User: The target is a GGDEF domain-containing protein from Oscillospiraceae: MKSWLHEKAQNAAPDDTAMVLRTDMGGLKAINDTFGHAEGDYGIRTVSNVVQSITSNDEICVRTGGDEFCLIGIGKYADDEPQRRTERFLKTLEAVGRSPDKPYEITASIGWASAPYSENVVSELLKTADERMYENKLMRKKNRI
The starting antibody Fv, numbered sequentially along each chain (H: heavy, L: light; target residues unprefixed), is: VH: QVQLQESGPGLVKPSETLSLTCTVSGFSDDEEAYHWVRQAPGKGLEWLGVIMGNGITLYNTPFTSRLTISVDTSKNQFSLKLSSVTAADTAVYYCARYDDSAALHWGQGTLVTVSS VL: EIVLTQSPDFQSVTPKEKVTITCRASQSVSSYLHWYQQKPDQSPKLLIKHASTLVSGIPSRFSGSGSGTDFTLTINSLEAEDAATYYCQQSDSSPETFGQGTKLEIK

Here is the predicted structure of the unmutated complex.
């Protein structure tokens, strides 16, 4: 991540945008505790594959924890690009995360942030995206209870 | 800290239904899985089944026809019912759940004797 | 289901000796294997998690090793208080299963 950010900073244009999306897998502990760690590992790989499927060649996908991922991009993005990526992520995950062969659904929470590129903006966006991901997690829990 | 406490009758007649309750401090109905394990006198540990917070259950194969595990979120409890018991079902029954470090946290256990 | 076979079933041992208990899984459980100690009339007590991680508060004479199908619990310099029954347990796949147990007694 740091070496990628350094390289992009050297080539960034004044009007570039930084974009961050963060995800975590929902219910991983429950899957591990109920069905075993082999099933939890399958869930993690499934979320990872979906994040990678929405990441372009000039962006980076990073696993930031056991069940957490982020997508980082610096370039020319339309104002609604983060929202379109989020919709694609959720739709793809819904399609691959529901299987008749599994007694559980693979779900995730997601948050994003973007701003004009500047020095240190990515670290600020990572914090904002994390907060928005957590808000999404709380909203998803309310709607299920 | 999470605590688990088993309760129920210590004596059950053959052919009747064994019924136990586990009361859980810090109960969560969508993030936790709760297990039943038993141990016959002088024997090893036998996993019976598990219930997820959303109500999904999984039973060990020998018990699929006789075992029911359920949850009551309003009482912070989950329960075990084992039908058609025989003397072979005499055991100490434990409820358990995994803590955040992936270690099972056990109740103190309750002995159930199946006898006429 | 994954069968865990412990060896030996029973061992009578002299204090200060090294004790080795094995657990063989019928298929790979990766490192999702745990060791418990149980004394009479008590709940099982976790000693080792994830094959080799010593649980806080457990004496350093206990250690675990292995991965996949072959696992070992070692007690270096047995103490009288270690007389107990020992179980391995796997959390890789449901149904979760236990080994049949190894009873250690003091000579």
């Amino acid at each position: 991540m740091k070496s990628w950010l350094h390289e992009k900073a050297q080539n960034a244009a004044p009007d570039d945008t930084a974009m961050v999306l963060r995800t975590d897998m929902g219910g991983l502990k429950a899957i591990n505790d109920t069905f075993g760690h082999a099933e939890g590992d399958y869930g993690i790989r499934t979320v990872s594959n979906v994040v990678q499927s929405i990441t372009s060649n000039d962006e980076i996908c990073v696993r930031t924890g056991g069940d957490e991922f982020c997508l980082i991009g610096i370039g020319k993005y339309a104002d609604d690009e983060p929202q379109r990526r989020t919709e694609r992520f959720l739709k793809t995950l819904e399609a691959v995360g529901r299987s008749p062969d599994k007694p559980y659904e693979i779900t995730a929470s997601i948050g994003w942030a973007s701003a004009p590129y500047s020095e240190n903006v990515v670290s600020e966006l990572l914090k904002t995206a994390d907060e928005r991901m957590y808000e999404n997690k709380l909203m998803r829990k309310k709607n299920r209870i | 800290q999470v605590q688990l406490q088993e309760s129920g009758p210590g004596l059950v007649k053959p052919s009747e239904t064994l019924s136990l309750t586990c009361t859980v401090s810090g109960f969560s109905d969508d993030e936790e899985a709760y297990h039943w394990v038993r141990q016959a006198p002088g024997k090893g540990l036998e996993w019976l089944g598990v219930i997820m917070g959303n109500g999904i259950t999984l039973y060990n194969t020998p018990f699929t026809s006789r075992l029911t595990i359920s949850v009551d979120t309003s009482k912070n409890q989950f329960s075990l019912k084992l039908s058609s018991v025989t003397a072979a079902d005499t055991a100490v029954y434990y409820c358990a759940r995994y803590d955040d470090s992936a270690a099972l946290h056990w109740g103190q256990g309750t002995l159930v004797t199946v006898s006429s | 289901e994954i069968v865990l076979t412990q060896s030996p079933d029973f061992q009578s041992v002299t204090p200060k000796e090294k004790v080795t208990i094995t657990c063989r899984a019928s298929q790979s459980v990766s490192s999702y294997l745990h060791w418990y100690q149980q004394k009479p009339d008590q709940s099982p007590k976790l000693l080792i998690k994830h094959a080799s991680t010593l649980v806080s508060g457990i004496p350093s004479r206990f250690s675990g090793s292995g991965s996949g199908t072959d696992f070992t619990l070692t007690i270096n310099s047995l103490e009288a208080e270690d007389a107990a029954t020992y179980y391995c347990q796997q959390s890789d796949s449901s149904p979760e299963t236990f080994g049949q147990g190894t009873k250690l007694e003091i000579k």

Reply: Every structure and binding outcome here is a computed prediction, not a measurement.

User: L:Ser93 grazes the target's Phe35, Gly36 and Ala38. Is L:Ser93Tyr likely to harm binding?

Reply: No, it is likely neutral. The tyrosine rests against Ala38, apparently adding little, so the start remains the working design.

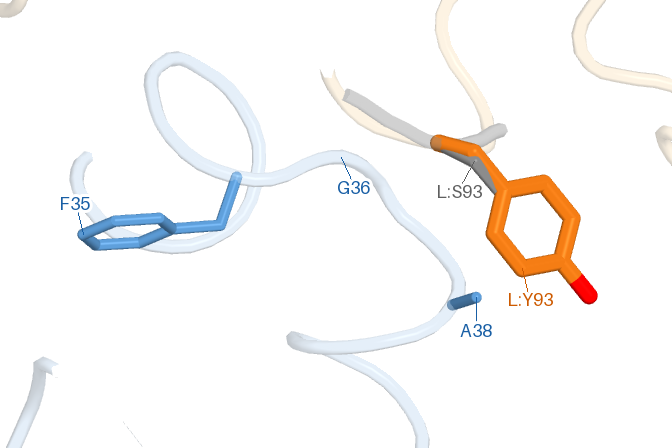
L:Ser93Tyr beside Phe35, Gly36 and Ala38, with the old side chain gray, the new one orange and target residues blue. Dashes in these pictures mark polar contacts in a single prediction; only those that persist from model to model count as bonds in the text.

User: H:Asp99, in CDR-H3, just reaches Lys29. Does the H:Asp99Trp design bind more tightly than the working design?

Reply: No, it is predicted to bind less tightly and is dropped. No reliable pose emerges, but a bulky ring may suit the positive lysine less than a small acid does.

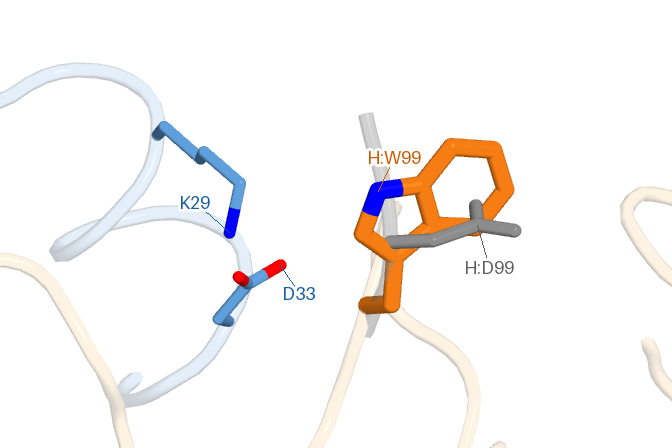
H:Asp99Trp with target Lys29 and Asp33.

User: H:Ile56 brushes Phe35 and Pro103, while L:Ser94 lies against Phe35 and shares a backbone hydrogen bond with it. Does H:Ile56Phe + L:Ser94Val hold on more tightly?

Reply: Seemingly not; its predicted grip stays similar, and neither mutation is kept. The phenylalanine meets Thr34, Phe35 and Pro103, and L:Tyr32 settles against Asp41. The valine still touches Phe35 but lacks the hydrogen bond, so gains and losses may cancel.

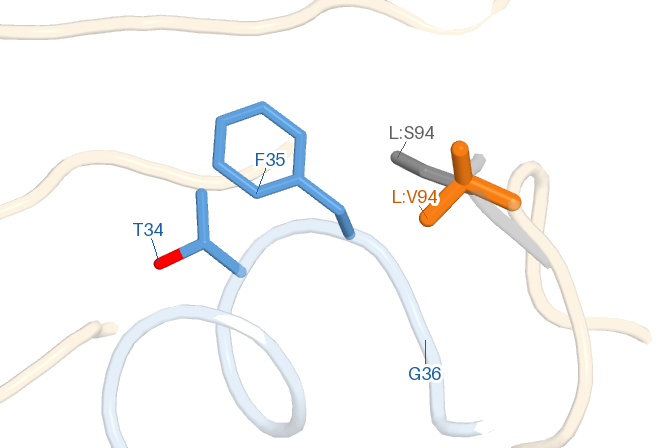
L:Ser94Val with target Thr34, Phe35 and Gly36.

User: H:Leu58, in CDR-H2, leans on Phe35. Is H:Leu58Tyr likely to be harmful?

Reply: No, the prediction is neutral, so leucine stays. Tyrosine keeps that contact, and L:Ser94 gains a hydrogen bond to Thr34's backbone. The larger ring probably just repeats leucine's job.

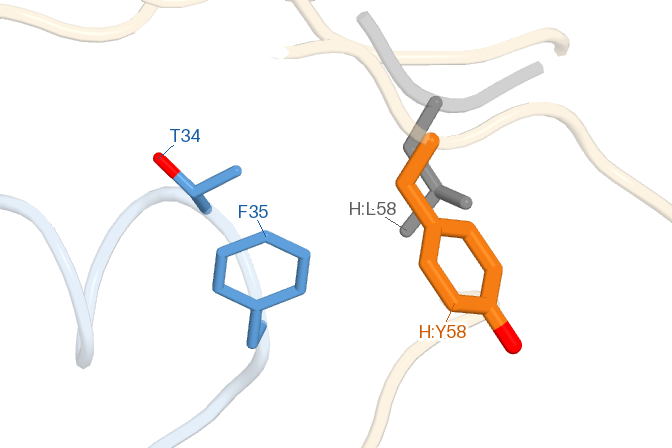
H:Leu58Tyr with target Thr34 and Phe35.

User: L:Glu96, in CDR-L3, skims Asp33. Does L:Glu96Leu bind more tightly?

Reply: No, it is modelled to bind about as tightly and is set aside. Leucine finds no lasting target contact, suggesting that this position contributes little.

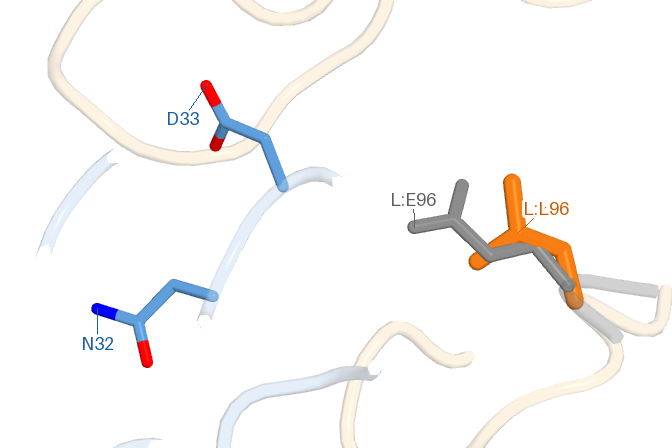
L:Glu96Leu with target Asn32 and Asp33.

User: H:Leu58 touches Phe35, and L:Asp92 bonds backbone to backbone with His37 and Ala38. Does H:Leu58Asn + L:Asp92Gln hold on more tightly?

Reply: Seemingly yes, by prediction, and it becomes the working design. Asparagine keeps the Phe35 contact and hydrogen-bonds to Thr34's backbone, while glutamine preserves the backbone bonds. H:Ile56 now rests on Phe35, and H:Ala33 leaves Thr34. The new bond may help, as may shedding a negative charge, but neither mutation can be credited alone.

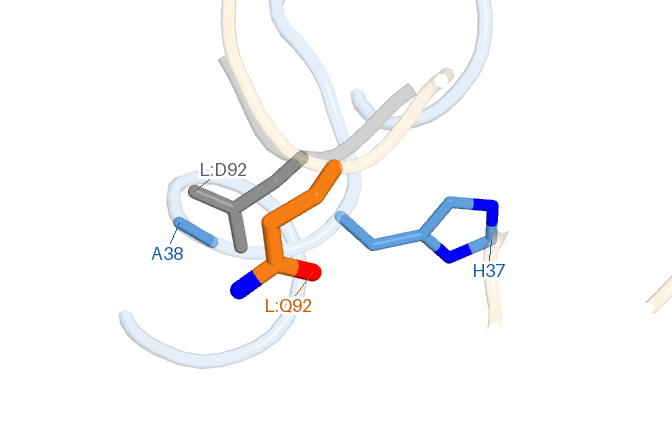
L:Asp92Gln with target His37 and Ala38.

User: H:Ala33, in CDR-H1, sits against the target's Asp33. Is H:Ala33His likely to hurt binding?

Reply: Yes, it is predicted to be harmful, so alanine stays. The pose is uncertain, but there may be too little room for a ring against this target helix.

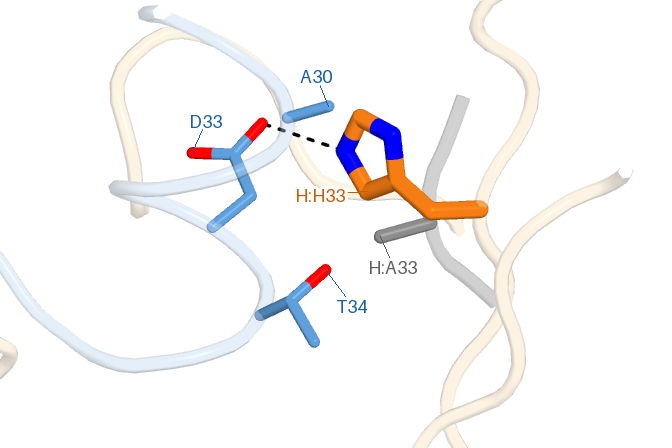
H:Ala33His with target Ala30, Asp33 and Thr34.

User: H:Ile56, in CDR-H2, rests on Phe35. Does H:Ile56Trp bind more tightly?

Reply: No, weaker binding is expected, and isoleucine is retained. There is no dependable pose to inspect. Since phenylalanine is tolerated in the earlier pair, tryptophan may exceed the available space.

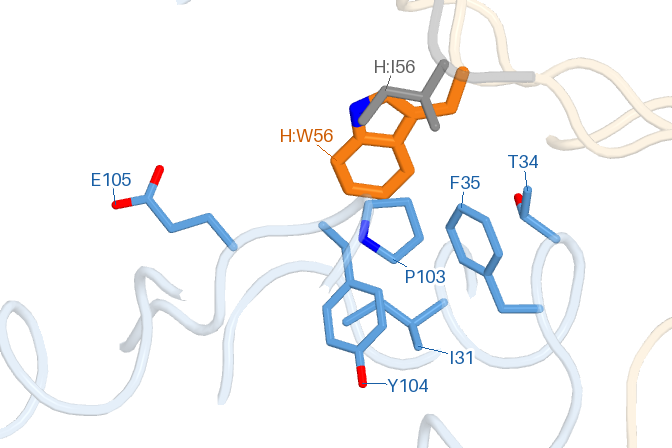
H:Ile56Trp with target residues including Thr34, Phe35 and Pro103.

User: In the working design, H:Glu32 only grazes Lys29, and H:Met52 lies against Thr34. Does H:Glu32Ile + H:Met52Arg grip more firmly?

Reply: Seemingly not; its computed grip stays similar, so the pair is left behind. Isoleucine has no stable contact, arginine lies along Ala30 and Thr34, and L:Gln92 meets Ala38. Lys29 loses both a repulsive neighbor, H:Arg97, and its hydrogen bond with H:Tyr98's backbone. These changes may offset each other.

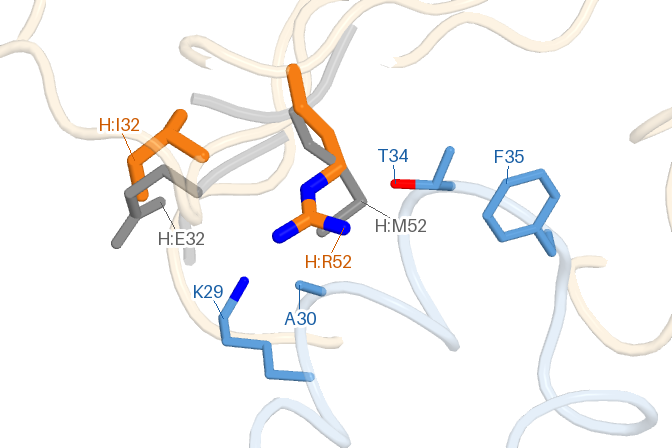
H:Glu32Ile + H:Met52Arg with target Lys29, Ala30, Thr34 and Phe35.

User: H:Asp99 now hydrogen-bonds to Lys29 through its backbone, and L:Ser94 touches Phe35. Is H:Asp99Glu + L:Ser94Val likely to be harmful?

Reply: Yes, predicted binding is far worse, and both are discarded. No trustworthy pose shows why. Valine is tolerated in an earlier pair, whereas both designs replacing H:Asp99 suffer, hinting that the short aspartate matters. This design cannot separate the two effects, though.

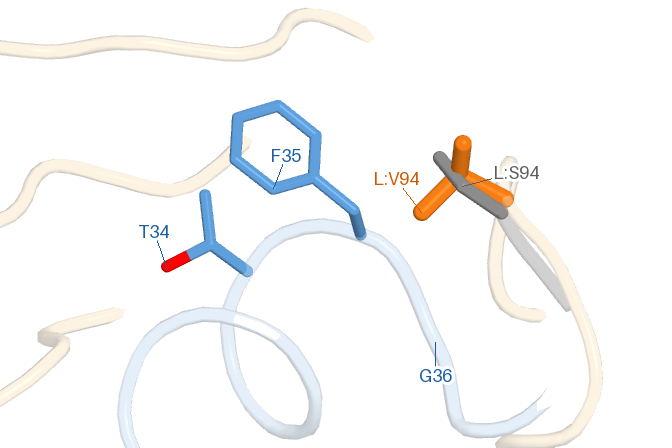
L:Ser94Val with target Thr34, Phe35 and Gly36.

User: H:Asp30, in CDR-H1, forms a salt bridge with Arg144. Does H:Asp30Ile bind more tightly?

Reply: No, about as tightly in the prediction, so aspartate stays. Isoleucine gives up the bridge and merely brushes Ile145. An ion pair at the target's tail may be too exposed or mobile to be worth much.

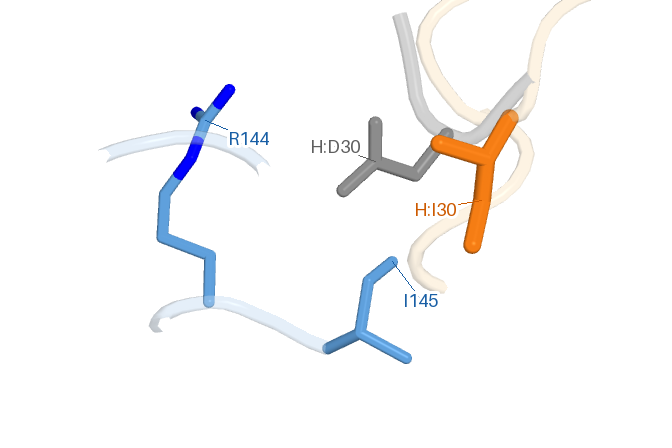
H:Asp30Ile with target Arg144 and Ile145.

User: H:Ala103, in CDR-H3, has no persistent target contact. Does H:Ala103Glu hold on more tightly?

Reply: Seemingly yes; its modelled grip tightens, and the mutation joins the working design. Glutamate makes no lasting contact either, although L:Gln92 now nestles against Ala38. The contacts do not clearly explain the gain, which may be indirect.

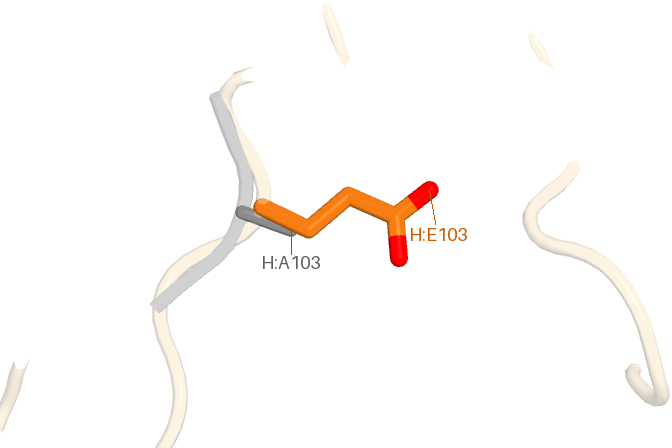
H:Ala103Glu, with no target residue near enough to draw.

User: H:Met52, in CDR-H2, now lies against Ala30 and Thr34. Is H:Met52Gln likely to harm binding?

Reply: No, it is predicted to be beneficial and is carried forward. Glutamine trades that packing for a hydrogen bond to Thr34. A neutral amide may suit this polar spot better than methionine or arginine, which only rest against it.

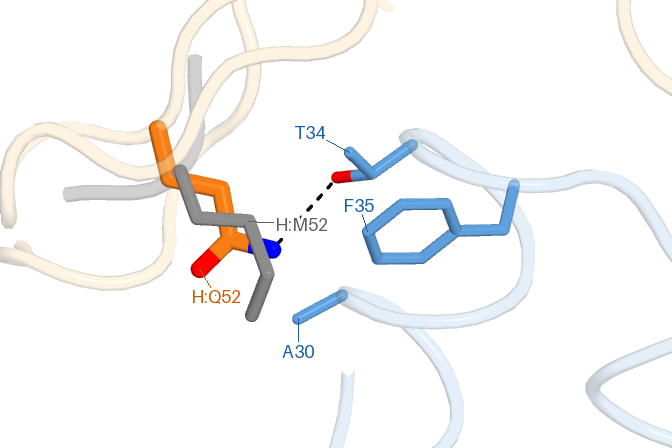
H:Met52Gln with target Ala30, Thr34 and Phe35.

User: L:Ser94, in CDR-L3, still touches Phe35. Does L:Ser94Asn bind more tightly than the working design?

Reply: No, it is computed to bind less tightly, so serine stays. Asparagine keeps the Phe35 contact and hydrogen-bonds to Thr34's backbone, while H:Gln52 gains packing against Thr34. These added contacts leave the loss unexplained.

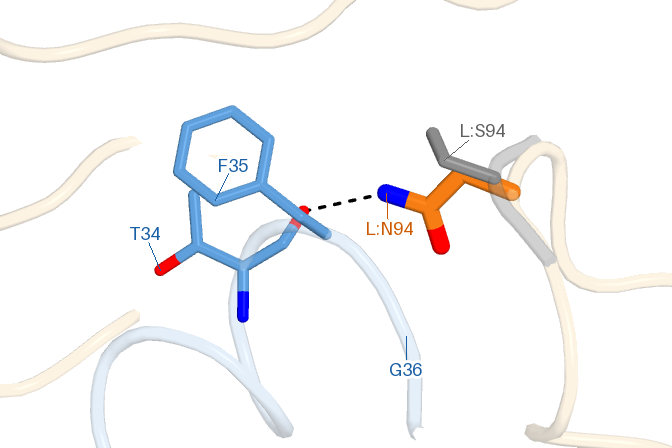
L:Ser94Asn with target Thr34, Phe35 and Gly36.

User: Which design ranks best overall?

Reply: The one carrying H:Met52Gln + H:Leu58Asn + H:Ala103Glu + L:Asp92Gln. Its predicted binding is far better than the start's, with moderate confidence in the modelled interface.

Its sequence is: VH: QVQLQESGPGLVKPSETLSLTCTVSGFSDDEEAYHWVRQAPGKGLEWLGVIQGNGITNYNTPFTSRLTISVDTSKNQFSLKLSSVTAADTAVYYCARYDDSAELHWGQGTLVTVSS VL: EIVLTQSPDFQSVTPKEKVTITCRASQSVSSYLHWYQQKPDQSPKLLIKHASTLVSGIPSRFSGSGSGTDFTLTINSLEAEDAATYYCQQSQSSPETFGQGTKLEIK

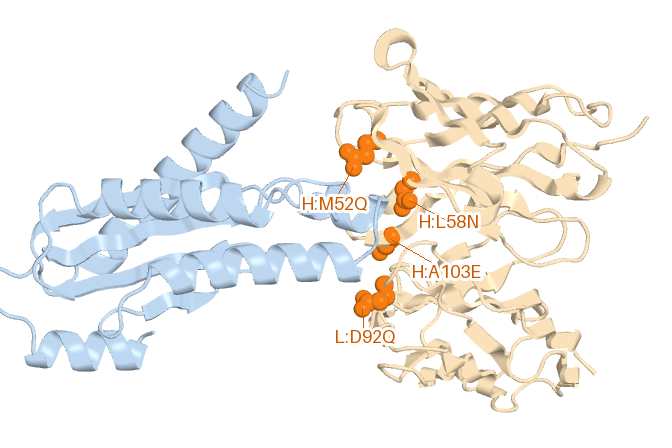
The whole final complex, with the target pale blue, the binder pale orange and side chains differing from the start as orange spheres.

User: What does this target want from a binder?

Reply: The predictions favor a close fit along Lys29 to Ala38. Around Thr34, they prefer neutral amides that hydrogen-bond: H:Gln52 and H:Asn58, the latter assessed only together with L:Gln92. Modest side chains at H:Ala33, H:Val50, H:Ile56 and L:Ser94 cover Asp33 through Phe35, while H:His35 bonds to Asp33's backbone. The aromatic H:Tyr98 and L:Tyr32 rest on Asp33 and His37 respectively, and the backbone of L:Ser91 and L:Gln92 holds the His37–Ala38 stretch.

They also favor keeping aspartate at H:99, near Lys29, and placing glutamate at H:103 despite its lack of steady contact. The CDR-H1 acids pair with Lys29 and Arg144, though H:Asp30 and perhaps H:Glu32 appear replaceable.

They disfavor histidine at H:33, tryptophan at H:56 or H:99, asparagine at L:94, and especially H:Asp99Glu + L:Ser94Val. Extra bulk or an extra hydrogen bond does not by itself promise tighter predicted binding.